# Refining a nanobody against dynein light chain

The target is a eukaryotic dynein light chain, and the binder is a nanobody of 125 residues.

Target sequence: MNSESKPILKASDISDKLREEIFQITQQAISSNELERDMASTIKKQLDTQFGPTWHVIVGKNFGSYVTHEKGYFLYFYIGPLAFLVFKTA

Starting nanobody: EVQLVESGGGLVQPGGSLRLSCAASGFTFSDYVMAWFRQAPGKEREGVSGILTFINKTYYADSVKGRFTISSDNAKNTVYLQMNSLRPEDTAVYYCARLKAIYDGEIDPENADYWGKGTLVTVSS

The two are predicted to dock like this:
Amino acid sequence: MNSESKPILKASDISDKLREEIFQITQQAISSNELERDMASTIKKQLDTQFGPTWHVIVGKNFGSYVTHEKGYFLYFYIGPLAFLVFKTA
Amino acid sequence: EVQLVESGGGLVQPGGSLRLSCAASGFTFSDYVMAWFRQAPGKEREGVSGILTFINKTYYADSVKGRFTISSDNAKNTVYLQMNSLRPEDTAVYYCARLKAIYDGEIDPENADYWGKGTLVTVSS
Repeated sequence: MNSESKPILKASDISDKLREEIFQITQQAISSNELERDMASTIKKQLDTQFGPTWHVIVGKNFGSYVTHEKGYFLYFYIGPLAFLVFKTA
Repeated sequence: EVQLVESGGGLVQPGGSLRLSCAASGFTFSDYVMAWFRQAPGKEREGVSGILTFINKTYYADSVKGRFTISSDNAKNTVYLQMNSLRPEDTAVYYCARLKAIYDGEIDPENADYWGKGTLVTVSS
């Protein structure tokens, strides 16, 4: 998986600044990890460290989802074949 | 065992430069924020600069912006602080620290879980 692929936004409730930071963290997580679980763990840890708990991250190629999230803290996007669901709860 | 070893302190004239190094070991370097703090005699330890090593995002106290530069060499697990245009008020013991968090960019000693022993920087004519 090449982390140089541009993110394709599918759904969001998030500031432009935080979105771009999540994209940067995610692209680095893809380049640093082979397993989807490890990508998710890495992204979650980085977001908790920088923005406070509690973040949740799901990474996969084909999944349905429906979640409740803190207002302003929801992002669903693709990089290449991988979908990333990223959101925060209180 | 987590170890943080600072080096590069010394005596320098006002306007001079020094480069501090912090060699880290015993943990996954890219999982943490690395930071420099300083403590002048009779004062509380204060945050100087921090770096989120995973994406090389940097943070600076207002008092050092434009004069100090933090960087990392992740292959060597080492953080650097390039200090230029030094002033007498920069005189302090400088400490390397590992942070668990950097909320809102605050370089807060309460978030440090490991500290180096410090290296003395004296800026004096």

Residues are numbered sequentially along each chain, not by an antibody scheme. The starting design rests two loops against a mostly helical face of the target. In CDR2, F54 packs against target Q28, A29, T42 and Q46, I55 lies on target Q24, I25 and Q28, and K57 forms a salt bridge with target E21. In CDR3, I102 makes a backbone-to-backbone hydrogen bond with target T49, while Y103 covers target T49, F51 and G52.

All structures and effects described here come from computation, not from experiment. Each mutant is built on and compared with the reference, meaning the best design so far. Mutations are always in the nanobody.

## 1. Y32->H and I55->V

Pairing Y32->H in CDR1 with I55->V in CDR2 leaves predicted binding about the same. Neither residue at position 32 has a lasting contact. The shorter V55 leaves target Q24, I25 and Q28 and only grazes T42 and Q46. Binder F54 trades target Q28, A29 and T42 for K45, while binder V33 and Y103 pick up target T49 and Q50, respectively. Gains and losses seem to cancel, and the start remains the reference.

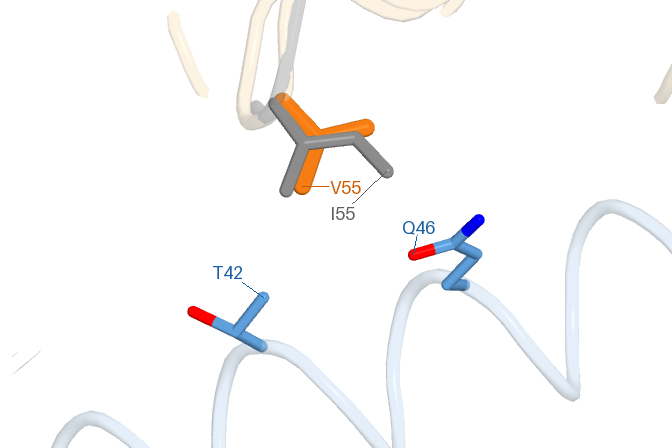
I55->V near target T42 and Q46, with the old binder laid onto the new pose, the old side chain gray, the new one orange and target residues blue. Only one of the repeated predictions is pictured each time, with dashes for its possible hydrogen bonds; the text follows the consensus of the predictions, so the two can differ.

## 2. L52->I and D104->Y

L52->I in CDR2 and D104->Y in CDR3 are together expected to enhance affinity. L52 only brushed target Q46 and Q50, whereas I52 packs against T49 and Q50. D104 hardly reached target Q50, but Y104 bonds to it backbone to backbone and packs on F51, plausibly a better neighbor for a ring than for a carboxylate.

Elsewhere, binder D31 gains a salt bridge with target K45, I55 meets target Q46, and F54 exchanges target Q28, A29 and T42 for K45. The credit cannot be split, and both mutations enter the reference.

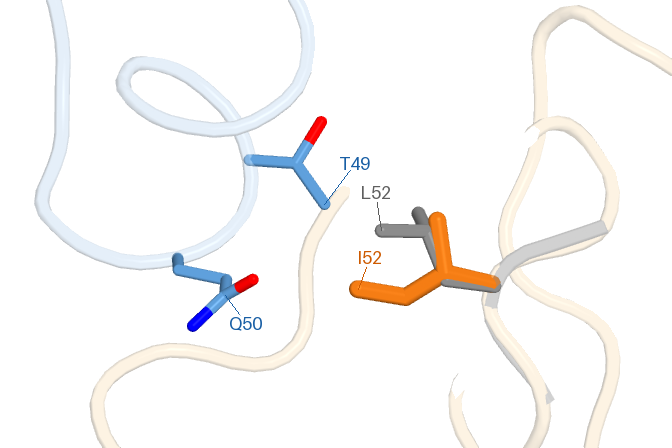
L52->I beside target T49 and Q50, with the old binder laid onto the new pose.

## 3. I55->L and Y103->I

With I55->L and Y103->I, computed binding holds level. L55 packs on target Q46 as I55 did. I103 keeps target G52 and swaps T49 for F51. Binder F54 and A101 now meet target T49, though F54 loses Q46. An aliphatic side chain apparently serves at 103, but the reference stays.

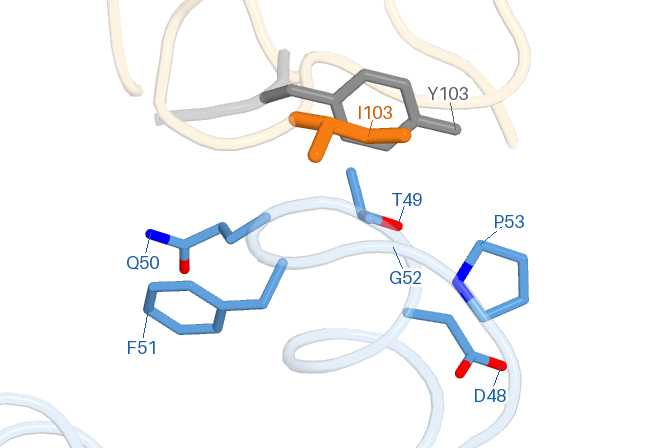
Y103->I beside the target stretch from D48 to P53.

## 4. F54->L and I55->L

F54->L with I55->L brings a large predicted loss. In the reference, F54 packs on target K45 and Q46, and I55 on Q46. The mutant cannot be placed reliably, so there are no new contacts to explain the result. The previous mutant tolerated L55, which points toward the missing ring or this particular combination. Neither mutation is kept.

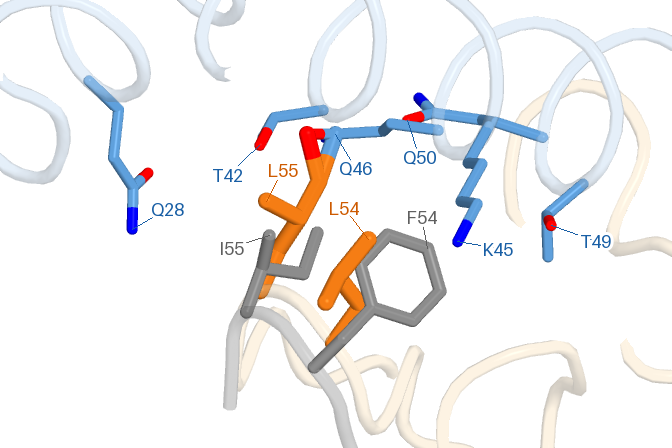
F54->L and I55->L with target Q28, T42, K45, Q46, T49 and Q50.

## 5. F54->L, Y103->I and N111->D

The mutant carrying F54->L, Y103->I and N111->D is expected to be a stronger binder. L54 merely skims target Q46, where F54 packed on K45 and Q46. I103 again trades target T49 for F51 while keeping G52. Position 111 in CDR3 has no stable contact before or after.

Binder K57 gains a salt bridge with target E21 and a hydrogen bond to Q50, and A101 packs on target T49. The D31 bridge to target K45 and the I52 contact with target T49 disappear. All three mutations are carried forward, and their success as a group shows that the ring at 54 is dispensable in some settings.

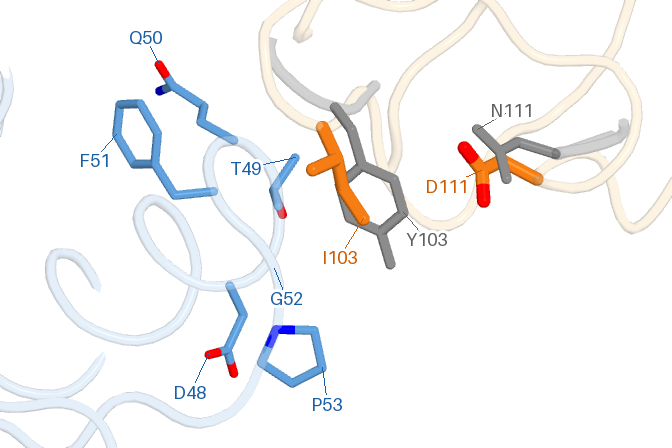
Y103->I and N111->D, shown with target D48 through P53.

## 6. Y104->E and D111->N

Computed binding goes down sharply with Y104->E and D111->N, and no dependable pose emerges. Y104 had packed on target F51 and bonded to the Q50 backbone, while D111 had no regular partner. A charge beside F51 is the likelier cause, although the two mutations are not separated. The reference is unchanged.

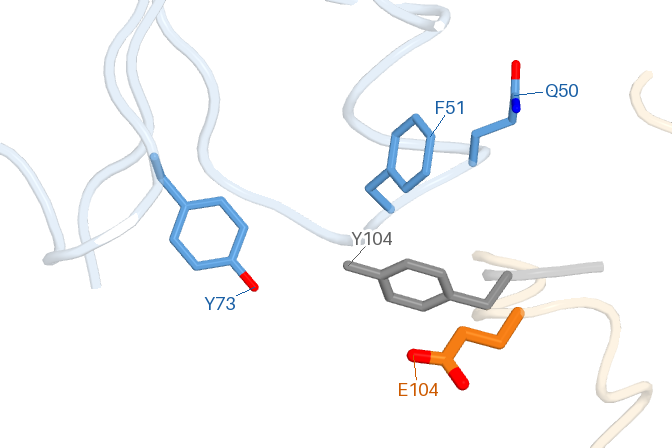
Y104->E with target Q50, F51 and Y73.

## 7. I55->L

On its own, I55->L makes no clear difference to predicted affinity. I55 lightly touches target Q28, Q46 and Q50, and L55 packs more fully against Q28 and Q46. Closer packing alone does not guarantee a gain, and the reference keeps I55.

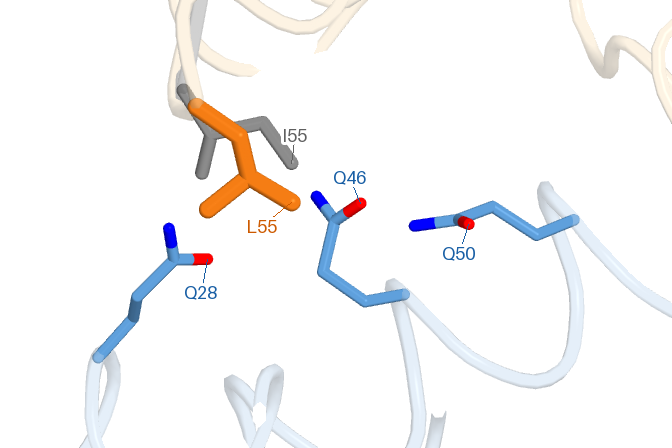
I55->L among target Q28, Q46 and Q50.

## 8. V33->A

V33->A in CDR1 is expected to reduce affinity greatly. Both side chains only graze target T49, so the differences lie elsewhere. Binder K57 loses its bonds to target E21 and Q50, while D31 and L54 engage target K45 and I52 regains target T49. The smaller residue may let the loops shift, but this exchange does not clearly account for so large a drop. V33 stays.

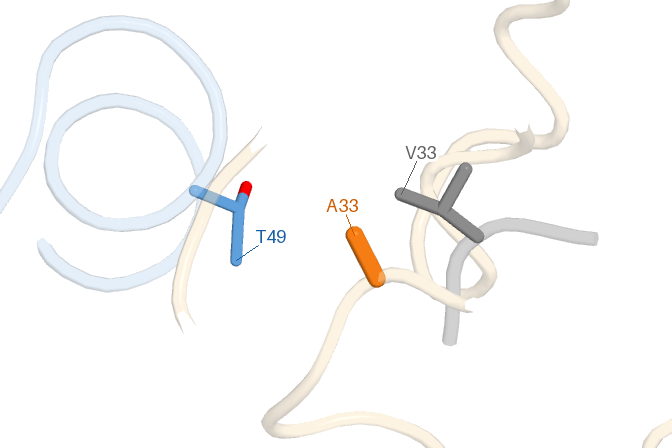
V33->A near target T49.

## 9. K100->F, I102->T and I103->L

Three CDR3 mutations, K100->F, I102->T and I103->L, produce a steep predicted loss and an uncertain pose. In the reference, K100 brushes target T49, I102 bonds to its backbone, and I103 packs on target F51 and G52. Changing bulk, polarity and branching together may distort the loop that presents this backbone. No single mutation can be blamed, and all are dropped.

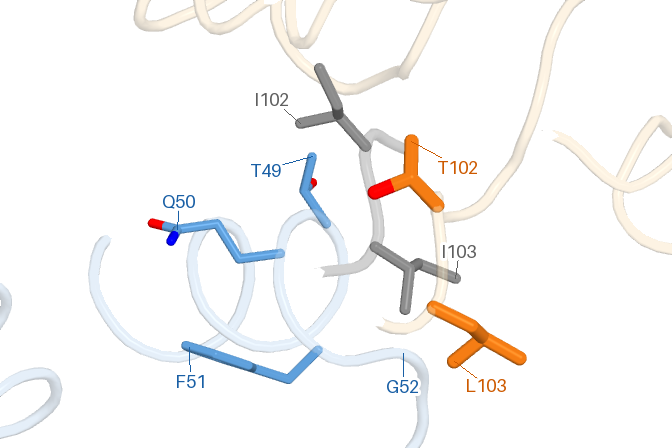
I103->L and I102->T along target T49, Q50, F51 and G52.

## 10. I55->L and N56->G

Combining I55->L with N56->G gives a predicted gain. Where I55 made only glancing contacts, L55 packs on target Q28, T42 and Q46 and forms a backbone hydrogen bond with Q28. Binder I52 gains target Q46 and T49, and L54 gains target T42, while K57 releases target E21 and Q50.

Position 56 has no persistent contact in either form. Yet I55->L alone was neutral on this same reference, so G56 matters, by itself or together with L55. Glycine allows backbone angles that other residues disfavor, which may let CDR2 settle closer. This mutant becomes the reference.

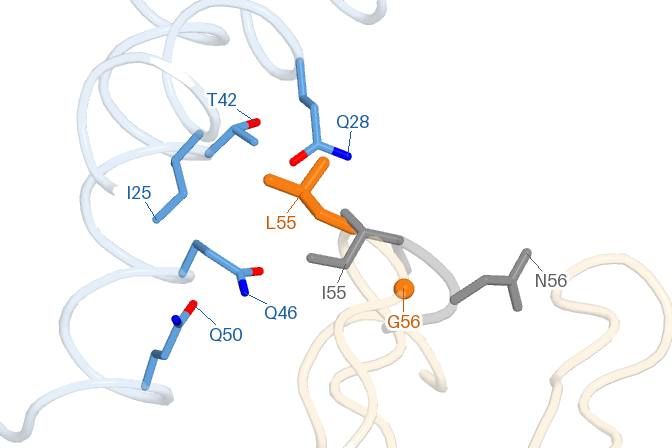
I55->L and N56->G with target I25, Q28, T42, Q46 and Q50.

## 11. I52->L and L55->I

After I52->L and L55->I, the nanobody is expected to be a much weaker binder, with no trustworthy pose. I52 had packed on target Q46, T49 and Q50, and L55 on Q28, T42 and Q46. Both mutations restore starting residues and change only the branching, so the remodeled loop seems sensitive to shape at one or both sites. The reference stands.

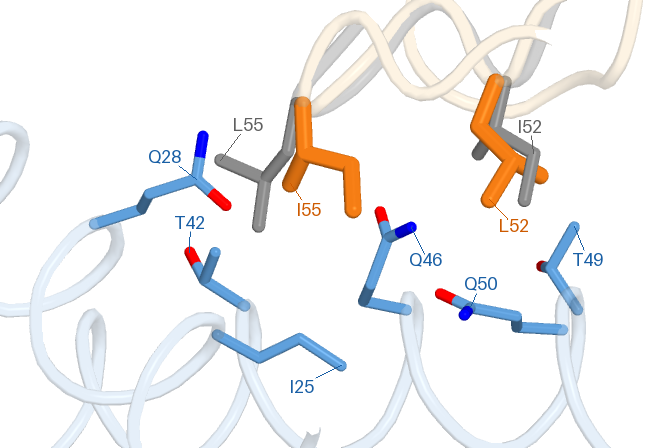
L55->I and I52->L laid onto the earlier pose, with target I25, Q28, T42, Q46, T49 and Q50.

## 12. I102->Q and Y104->I

I102->Q with Y104->I sends computed binding far down and leaves the pose unresolved. These two residues supplied the backbone hydrogen bonds to target T49 and Q50, and Y104 also packed on F51. Side chains can support such bonds indirectly by shaping a loop, so either replacement could be responsible. Both are discarded.

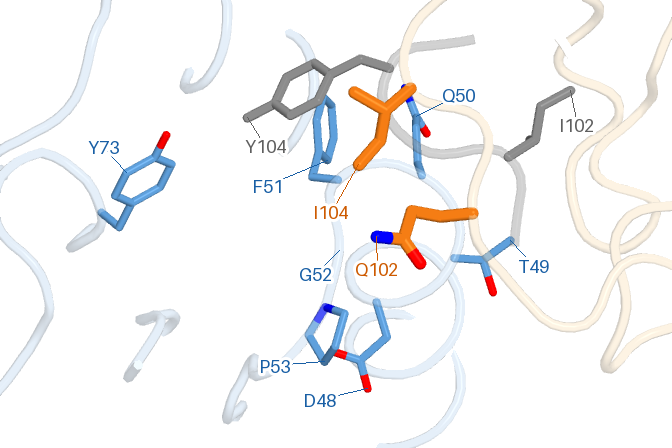
I102->Q and Y104->I with target D48 through P53 and Y73.

## 13. I107->L

Predicted affinity is essentially unchanged by I107->L. This CDR3 position makes no sustained contact with either side chain, which fits the indifference to a conservative swap. The reference retains I107.

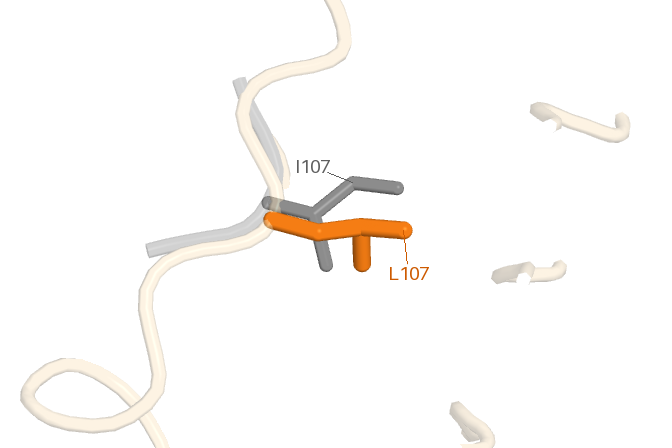
I107->L, with no target residue close enough to be drawn.

## 14. V33->A

Applied to the current reference, V33->A is expected to enhance affinity. Position 33 still only grazes target T49, and binder I52 loses its packing on target Q46, so the contacts do not explain the gain.

The same mutation caused a large predicted loss in mutant 8, before L55 and G56 were in place. There it cost the bonds of binder K57, which this reference already lacks. That may be why the smaller residue is now affordable. A33 is carried forward.

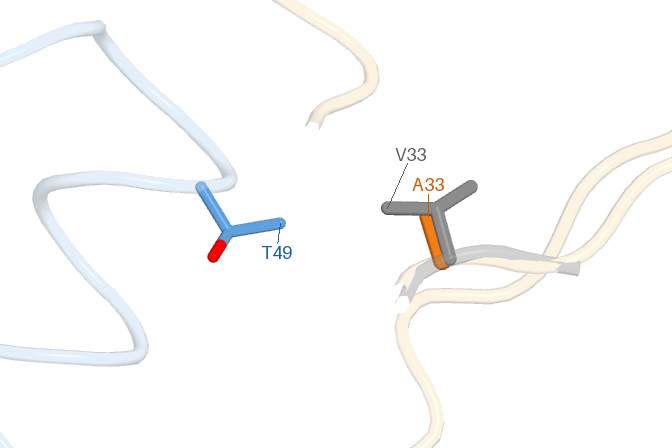
V33->A beside target T49.

## 15. L55->Y

A large predicted loss follows L55->Y. L55 packs among target Q28, T42 and Q46, with backbone hydrogen bonds to both glutamines, whereas the mutant has no reliable placement. Valine, isoleucine and leucine have each been accommodated here in some setting, so tyrosine is probably too bulky. L55 is retained.

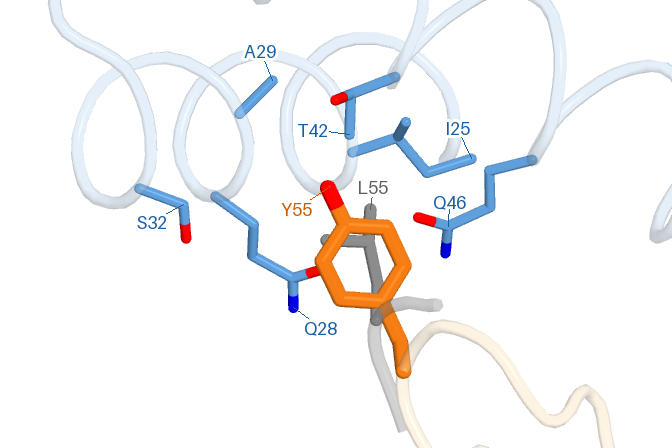
L55->Y with target I25, Q28, A29, S32, T42 and Q46.

## 16. I52->N and K100->H

I52->N and K100->H are expected to reduce affinity severely, and the pose becomes uncertain. I52 packed on target T49 and Q50, while K100 only skimmed T49. A polar amide may be a poor substitute for that packing, but K100 was also replaced in mutant 9, so its role remains open. The reference does not change.

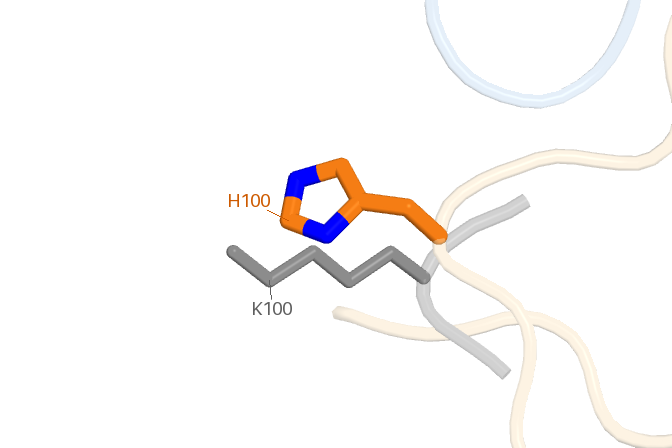
K100->H, with no target residue near enough to be drawn.

## 17. L54->R and K57->L

With L54->R and K57->L, computed binding falls steeply and no convincing pose is found. L54 had packed on target T42, K45 and Q46, and K57 lay loosely near target E21, Q46 and Q50. Arginine would put a positive charge beside target K45, while L57 removes one near target E21. Either could hurt, and neither is kept.

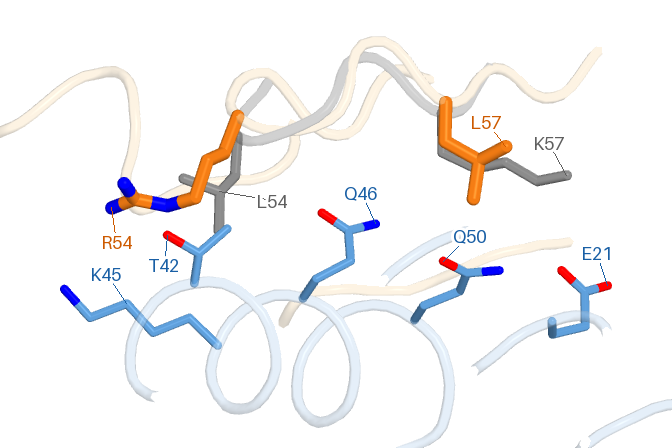
L54->R and K57->L laid onto the earlier pose, with target E21, T42, K45, Q46 and Q50.

## 18. Y59->F and Y104->F

Removing two hydroxyls through Y59->F and Y104->F yields neither a predicted gain nor a loss. In CDR2, F59 packs on target Q50, which Y59 only brushed. F104 preserves both the backbone bond to target Q50 and the packing on F51, suggesting that the ring is the useful part. The reference stays.

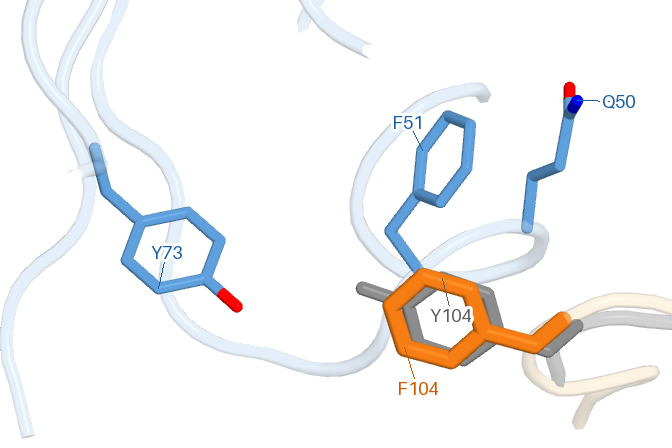
Y104->F with target Q50, F51 and Y73.

## The resulting design

The best design is mutant 14, which carries V33->A, L52->I, F54->L, I55->L, N56->G, Y103->I, D104->Y and N111->D. It is expected to be a far stronger binder than the start, and its interface is predicted with confidence.

Final nanobody: EVQLVESGGGLVQPGGSLRLSCAASGFTFSDYAMAWFRQAPGKEREGVSGIITLLGKTYYADSVKGRFTISSDNAKNTVYLQMNSLRPEDTAVYYCARLKAIIYGEIDPEDADYWGKGTLVTVSS

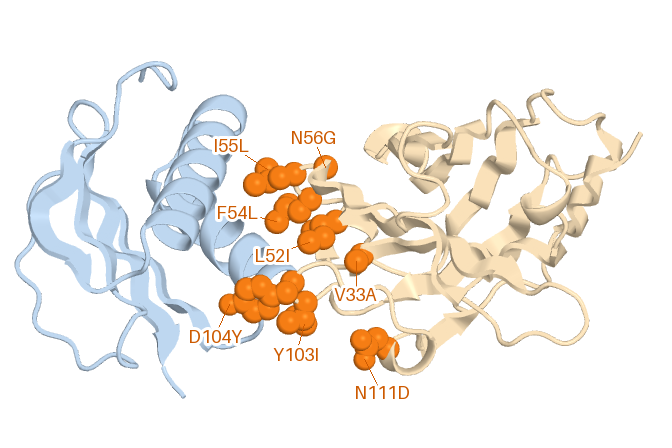
The whole final complex, with the target pale blue, the binder pale orange and side chains that differ from the start as orange spheres.

## What this target wants from a binder

The predictions favor medium-sized aliphatic side chains in CDR2. Binder I52 covers target T49 and Q50, L54 covers T42, K45 and Q46, and L55 fits among Q28, T42 and Q46, with glycine at 56 apparently helping. In CDR1, D31 complements target K45, and alanine at 33 is favored only in the design that already has L55 and G56.

In CDR3, the predictions favor backbone hydrogen bonds from binder 102 and 104 to target T49 and Q50. A101 packs on target T49, while I103 and an aromatic ring at 104, tyrosine or phenylalanine, pack on target F51.

The clearest thing to avoid is a bulky ring at 55. Polar residues at 52 or 102, arginine at 54, losing the ring at 104, and replacing K57 or K100 are also suspect, though each was tested only alongside other mutations. Because the same mutation can help in one background and hurt in another, these preferences are best applied together.